Mutating a minibinder against a fungal deaminase

A leucine in a proline-rich stretch near the N terminus lies at the heart of this site on 2-iminobutanoate/2-iminopropanoate deaminase from leotiomyceta. The site consists of a short strand, the loop that follows it, and a second loop from later in the chain. All structures and binding outcomes described here are computational predictions, computed rather than measured.

Target sequence: MAAPVLSKDAPAPSPLMSQAVVYNGMVYCSGSLGIDPVTGKFATGSVADRTAQALKNLDAVLKAAGSGLHKTVKVNIFLSNIDYYSSVNDAYAKFFTQEVKPCRTCVVVAELPLGAEVEIEATGFI

The starting binder, a minibinder of 86 residues: GKLSKKEKKEKKKELKKNRAFLKALLKWLKEFVALPKEQRKADKMQIEEYLKVGQEVADEMDPDDPLVKEFFAIKKKYAELAAKDQ

A model of the two together, with the target as the first chain:
Amino acid sequence: MAAPVLSKDAPAPSPLMSQAVVYNGMVYCSGSLGIDPVTGKFATGSVADRTAQALKNLDAVLKAAGSGLHKTVKVNIFLSNIDYYSSVNDAYAKFFTQEVKPCRTCVVVAELPLGAEVEIEATGFI
Amino acid sequence: GKLSKKEKKEKKKELKKNRAFLKALLKWLKEFVALPKEQRKADKMQIEEYLKVGQEVADEMDPDDPLVKEFFAIKKKYAELAAKDQ
Repeated sequence: MAAPVLSKDAPAPSPLMSQAVVYNGMVYCSGSLGIDPVTGKFATGSVADRTAQALKNLDAVLKAAGSGLHKTVKVNIFLSNIDYYSSVNDAYAKFFTQEVKPCRTCVVVAELPLGAEVEIEATGFI
Repeated sequence: GKLSKKEKKEKKKELKKNRAFLKALLKWLKEFVALPKEQRKADKMQIEEYLKVGQEVADEMDPDDPLVKEFFAIKKKYAELAAKDQ
């Protein structure tokens, strides 16, 4: 049976979705746009700062399920512009230093919600 | 109190986070309790997890805070609805 996950250390939930769902020992997270949970707005600074915030939010959600970024198996990254790719990768690399890194897809899309530059979703294990 | 300057800044930041979180959670809970009975029953596990986390946040706040009072009112309303849904 699938179970919802809620962390008070990530942006507040929407009635449309769970922050994550646990099923069969796996944690499936909703995408994160780099919203600062304290302000409810995009993290200030550069696209790298919003990338870091997105990953911190995902880590909080994963940890609420008994997982963490170090237990991630798949990451999907969505960009609004390929010009962000290098900067996003530099920020991303600081969060995934484990021996077996998650597999990854990164693509550019026409638009992201709220005019975001980056959206990141993760799937992890418990 | 005896809090250092750093501790006061962290406490204010934590309170701001807790208030923003509880406010957003209340919006979600109000929409949820307004759903038709069958939808509420289908989502019971999610509602109850959200009430659990909301309780944890409310416990860290001033009990006289209007958001805390509102949280307990919606928790009571859910309990009444859940009893009827049995």

Two binder helices face the site. Helix 1 runs along the target loop from L6 to P15 and also reaches target V38, while helix 2 covers the strand around target P4 and the neighboring L6. Each candidate carries one mutation and is compared with the parent sequence, meaning the best design up to that point.

1. The mutation E49L replaces a glutamate on binder helix 2 that rests against target P4. The candidate is expected to be a much stronger binder and becomes the parent sequence. L49 lies along target P4, V5 and L6, while elsewhere binder K17 gains target P37 and binder M45 loses target M1. A nonpolar side chain probably suits this hydrophobic stretch better than a carboxylate, which is costly to take out of water.

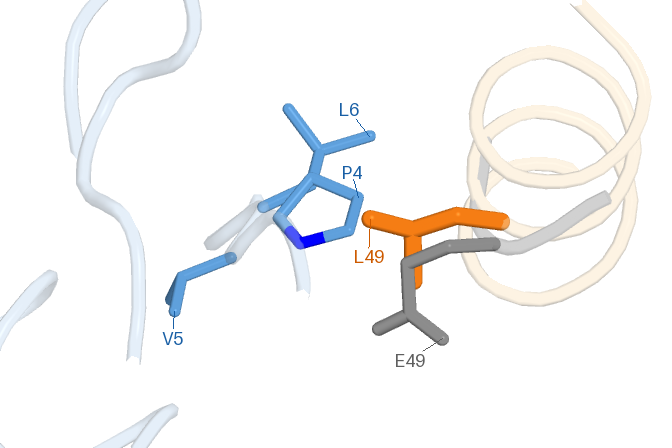
E49L beside target P4, V5 and L6, with the old side chain in gray, the new one in orange and the target's residues in blue. Dashes in these pictures mark polar contacts in a single prediction; the text follows the consensus of the predictions, so the two can differ.

2. On binder helix 1, W28Y exchanges a tryptophan that lies against target P15 for a smaller aromatic residue. Predicted binding is essentially unchanged, and the parent sequence keeps W28. Tyrosine meets the same proline, so the two rings appear to do an equivalent job.

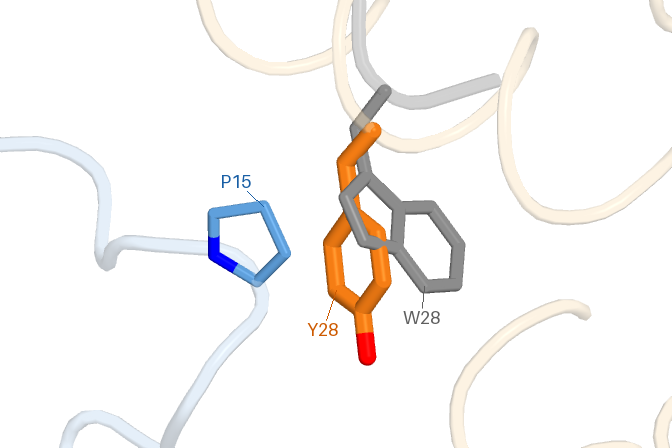
W28Y with target P15.

3. Binder A20, on helix 1, only grazes target P37, and A20V enlarges it. The mutation is computed to be favorable and is carried forward. Valine makes light contact along the second target loop, from P37 through G40. Its extra methyl groups plausibly fill space that alanine leaves open.

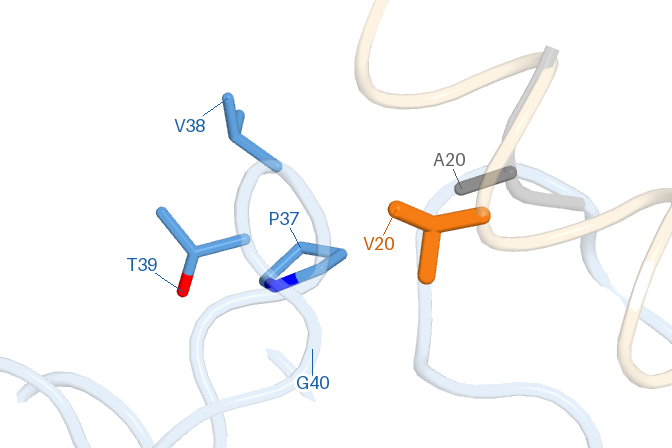
A20V with target P37, V38, T39 and G40.

4. W28T puts a small polar residue in place of the binder tryptophan, which in this parent sequence touches target S14 and P15. The candidate outperforms its parent in silico, so T28 is adopted. Threonine retains the contact with P15 and forms a hydrogen bond to the backbone of target P13. A short side chain that pairs with the main chain seems to fit this loop better than either aromatic ring.

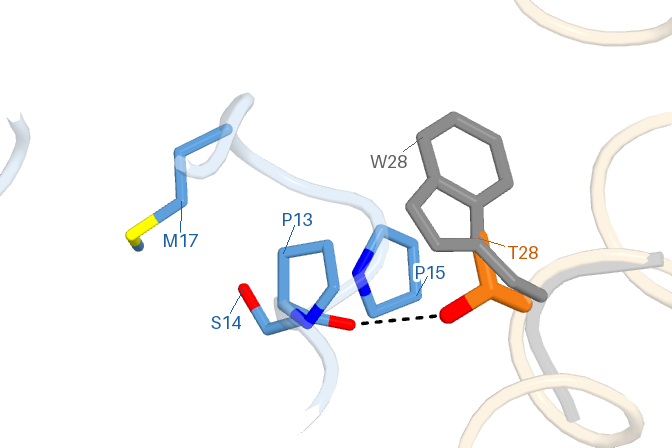
W28T with target P13, S14, P15 and M17.

5. F21A removes the helix 1 ring that nestles among target L6, S7, K8 and A12. The change is predicted to be severely damaging, and F21 stays. Alanine manages only a faint contact with target K8. Other contacts rearrange, with binder L25 reaching target L6 and binder Y50 trading its packing on target P13 for a backbone hydrogen bond. These shifts apparently cannot make up for the lost nonpolar surface.

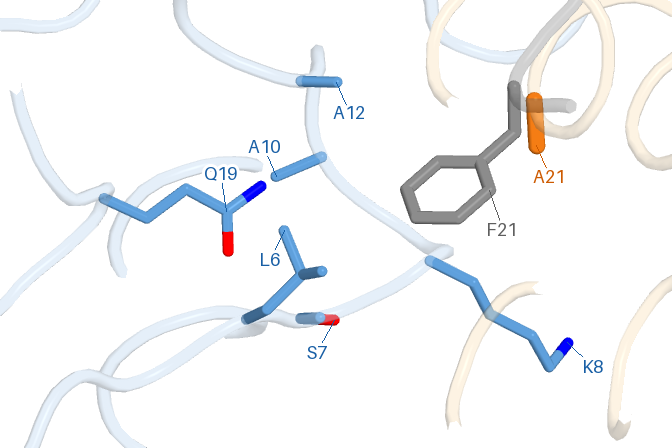
F21A with target L6, S7, K8, A10, A12 and Q19.

6. The binder's own K8, early in helix 1, has no lasting contact with the target, and K8R changes it to arginine. The mutation is computed to be neutral and is not retained. Arginine also stays clear of the target, as might be expected when the charge is conserved at a position outside the interface.

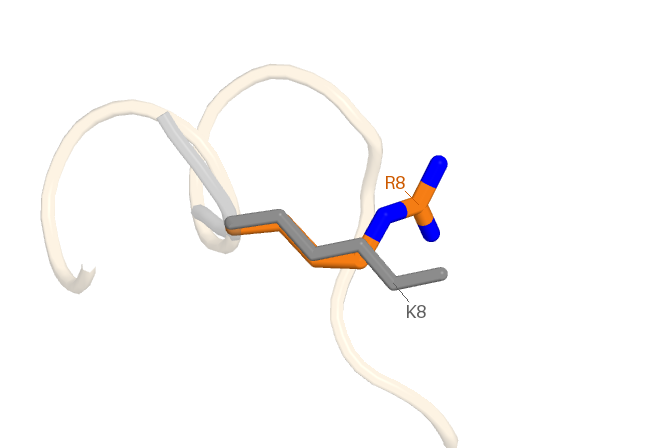
Binder mutation K8R, with no target residue near enough to be drawn.

7. F32L alters another helix 1 residue that lacks a stable contact with the target. Predicted binding is stronger, and L32 enters the parent sequence. The leucine packs against target P15, and binder T28 now touches target S14 as well. A branched aliphatic side chain may settle against the proline in a way the flat ring cannot.

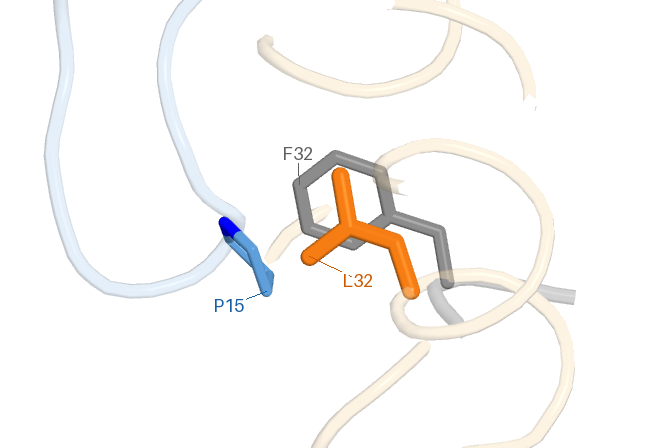
F32L with target P15.

8. L32Y returns an aromatic ring to that position, replacing the binder leucine that touches target P15. This candidate underperforms in silico and is set aside. Like phenylalanine, tyrosine makes no persistent contact. Binder T28 also loses its hydrogen bond to target P13 and its contact with S14, and binder E31 comes away from P15. A ring here seems to hinder the close approach of the helix to the loop.

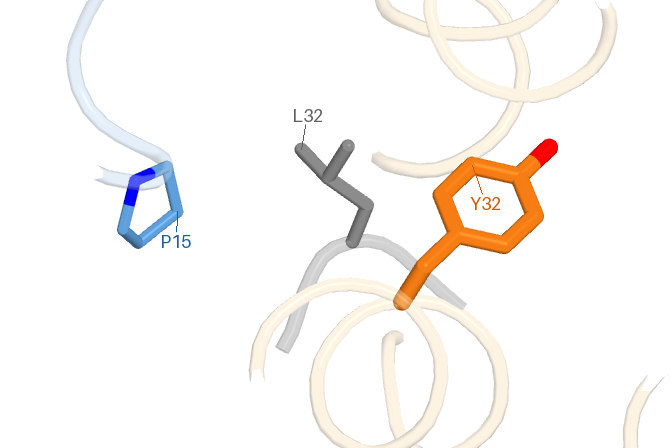
L32Y with target P15.

9. F21Y adds a hydroxyl to the binder ring that contacts target L6, S7, K8 and A12. The candidate is expected to be a far weaker binder, so the parent sequence is unchanged. Tyrosine forms a hydrogen bond to the backbone of target S7 but no longer packs on L6. The salt bridge from binder E14 to target K8 and the contact from binder K17 to target P37 also disappear. The hydroxyl probably displaces the ring from a snug position, at a cost the new bond does not repay.

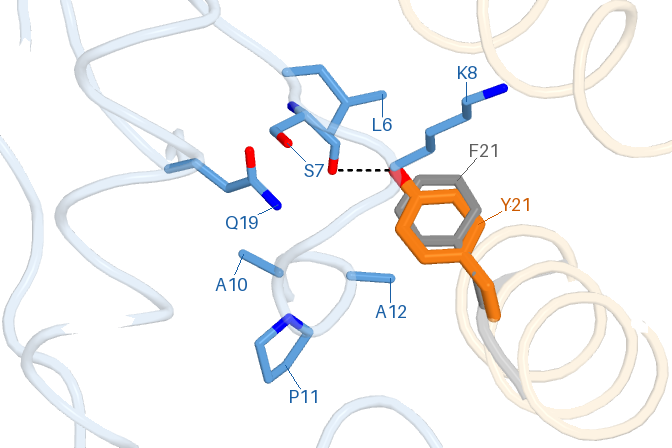
F21Y with target L6, S7, K8, A10, P11, A12 and Q19.

10. On helix 2, V53I lengthens a binder valine that sits against target L6. The mutation is predicted to be tolerated but brings no gain, and V53 remains. Isoleucine touches the same leucine, while the salt bridge between binder E14 and target K8 drops out. Either branched hydrophobic residue appears adequate here.

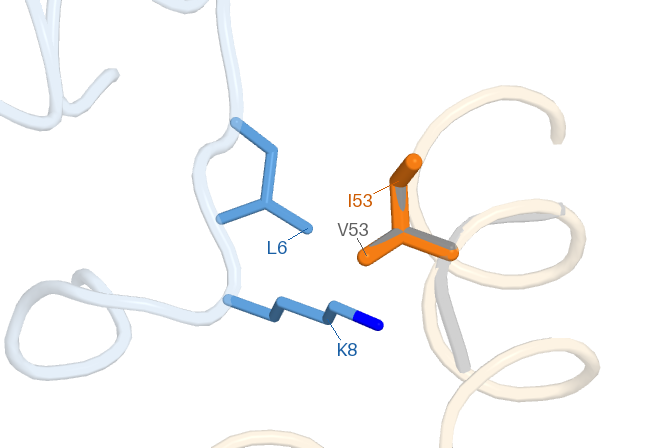
V53I with target L6 and K8.

11. Binder E14, on helix 1, forms a salt bridge with target K8 and also lies near the like charge of target D9. E14L removes its carboxylate. Predicted binding stays about level, and the parent sequence keeps the glutamate. Leucine has no regular contact with the target. The lost attraction and the relieved repulsion may cancel, or both may be weak at the edge of the interface.

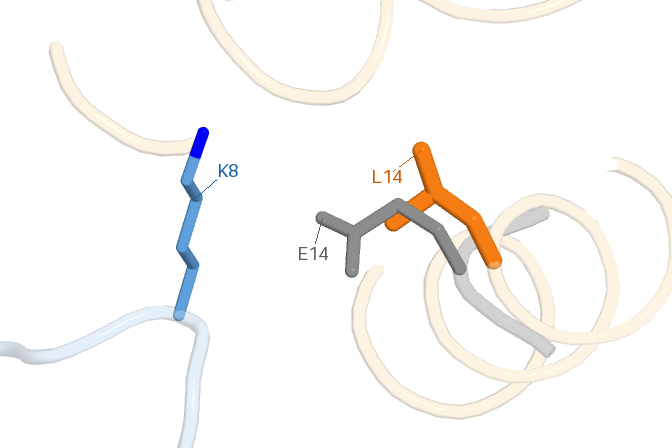
E14L with target K8.

12. K16N shortens a helix 1 lysine that leans on target V38 and removes its charge. In silico the candidate performs much like its parent, and it is not taken further. Asparagine just brushes V38, which suggests that the lysine's packing contributes little.

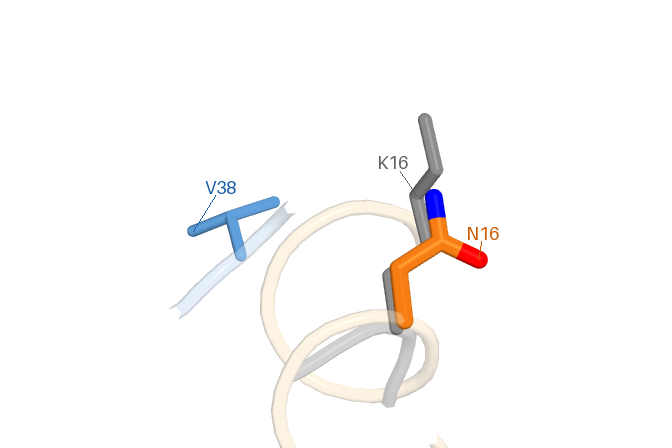
K16N with target V38.

13. E31K reverses the charge of a helix 1 residue that contacts target P15. The effect is computed to be negligible, so E31 is retained. Lysine packs against the same proline. Because proline is uncharged, the contact probably depends on the methylene groups that both side chains offer.

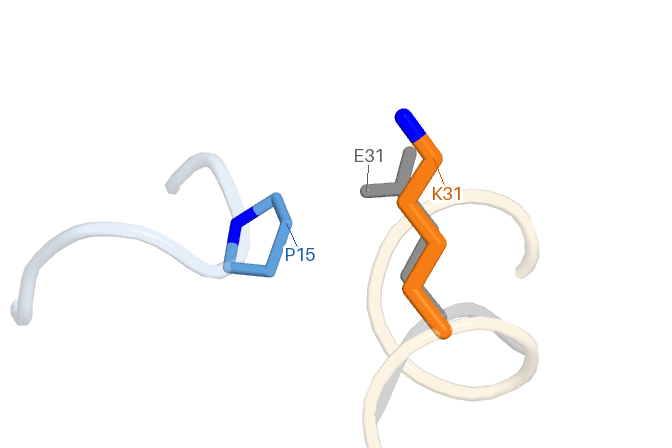
E31K with target P15.

14. L49M substitutes methionine for the binder leucine lying along target P4, V5 and L6. The mutation is computed to be unfavorable, and L49 stays. Methionine touches the same residues, so the contacts alone do not account for the difference. Its more flexible, unbranched chain may fit less closely or lose more freedom on binding.

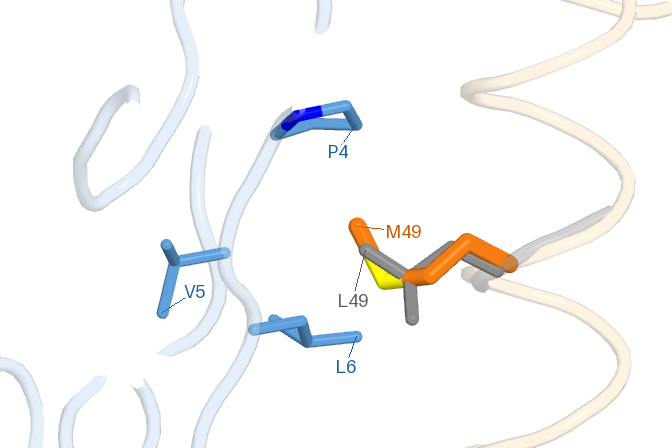
L49M with target P4, V5 and L6.

15. T28K replaces the binder threonine that hydrogen-bonds to the backbone of target P13 and packs on S14 and P15. Predicted binding is much weaker, and the candidate is discarded. Lysine still touches P15 and bonds to the backbone of target S14, P15 and M17, but the bond to P13 is gone and binder L32 loses its contact with P15. Size alone is an unlikely cause, since tryptophan and tyrosine are larger. The likelier costs are partial burial of a flexible, charged group and the disturbed packing beside it.

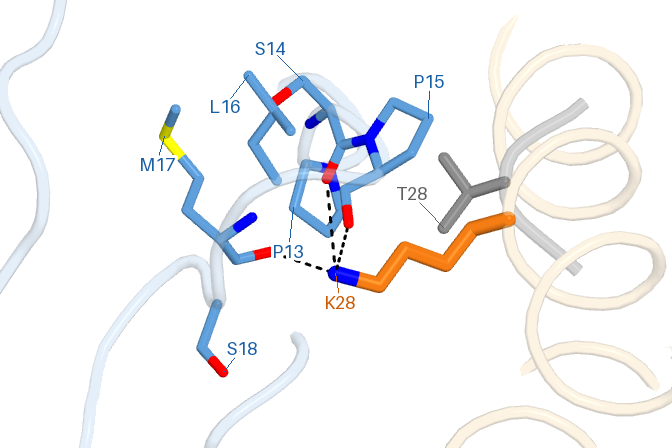
T28K with target P13, S14, P15, L16, M17 and S18.

16. In the current parent sequence, binder V20 packs against target T39. V20T swaps one of its methyl groups for a hydroxyl. The change is predicted to be tolerated without improving on valine, which is kept. Threonine packs on target V38 and forms a hydrogen bond to its backbone. The two residues share a branched shape, which may matter more here than polarity.

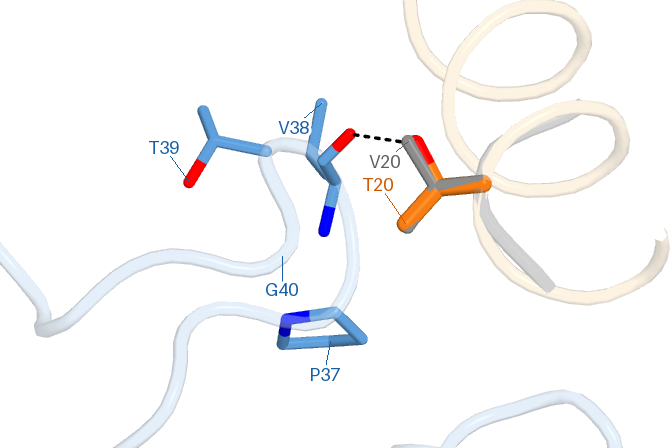
V20T with target P37, V38, T39 and G40.

17. K27G strips the side chain from a helix 1 lysine that has no consistent contact with the target. The candidate is expected to bind about as well as its parent and is not adopted. Glycine makes no contact either, although binder L25 now reaches target L6. The position seems to matter little to the interface, but glycine generally makes a helix less stable.

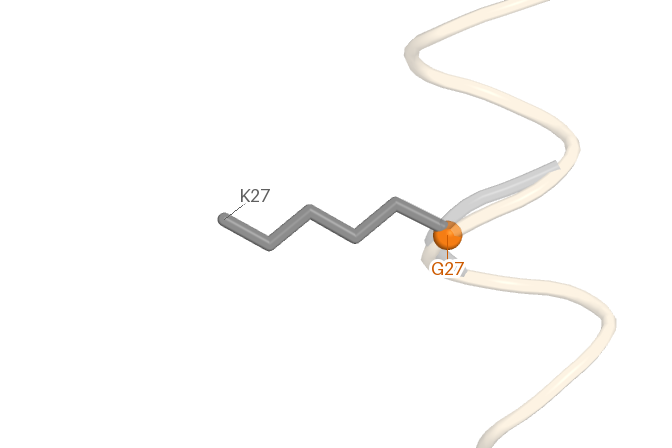
K27G, with no target residue near enough to be drawn.

18. V20A restores the original alanine in place of the binder valine that rests on target T39. The candidate is expected to be a weaker binder, so V20 remains. Alanine only skims target P37 and V38. This agrees with candidates 3 and 16 and suggests that the position needs more bulk than a methyl group provides.

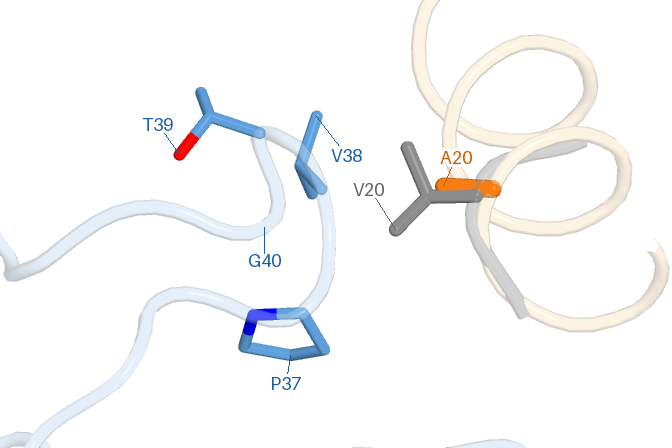
V20A with target P37, V38, T39 and G40.

19. A24Y places a large ring on helix 1 where the binder alanine lightly touches target A12. Predicted binding hardly moves, and the parent sequence keeps A24. Tyrosine makes only glancing contact with target A12 and G40, so there appears to be room for the ring but little for it to pack against.

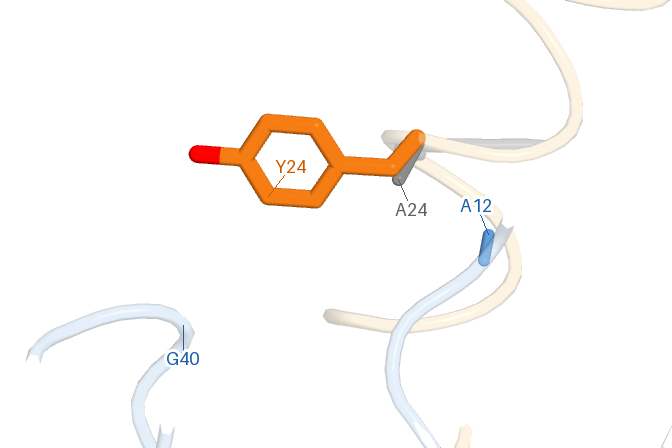
A24Y with target A12 and G40.

The best design overall is candidate 7, which combines E49L, A20V, W28T and F32L. Its predicted binding is much stronger than that of the starting binder, and its interface is modelled with confidence.

Final sequence: GKLSKKEKKEKKKELKKNRVFLKALLKTLKELVALPKEQRKADKMQIELYLKVGQEVADEMDPDDPLVKEFFAIKKKYAELAAKDQ

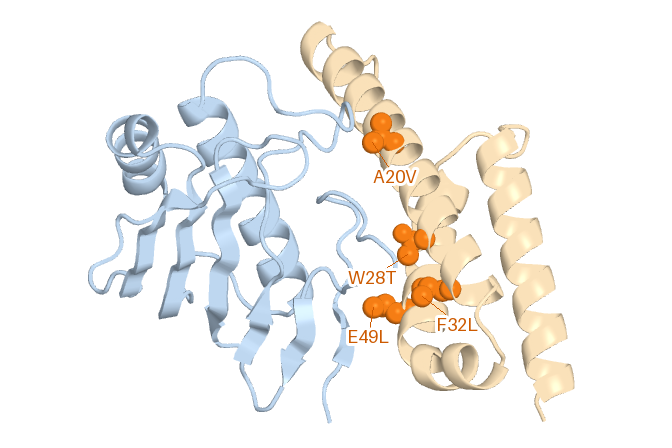
The whole final complex, with the target in pale blue, the binder in pale orange and the side chains that differ from the start as orange spheres.

The predictions favor a binder that covers the region around target L6 with closely fitted nonpolar side chains. Binder position 21 needs phenylalanine among those tried, since both removing the ring and adding a hydroxyl are computed to be very costly. At binder position 49, leucine along target P4, V5 and L6 is preferred to methionine and strongly preferred to glutamate. Valine or isoleucine serves at position 53. Binder M45, Y50 and V57 complete this surface, although their contributions are untested.

Around target P13 to P15, the predictions favor threonine at binder position 28, where it reaches the backbone, and leucine at position 32, where it meets P15. Aromatic rings do less well at both positions, and lysine at 28 is especially to be avoided. Facing target V38 and T39, binder position 20 does best with a small branched residue, either valine or threonine.

The substitutions tried at binder positions 8, 14, 16, 24, 27 and 31 make little predicted difference, even when they remove or reverse a charge. Nor is a new hydrogen bond enough to recommend a mutation, as F21Y and T28K show. The predictions favor such a bond when the packing around it is preserved.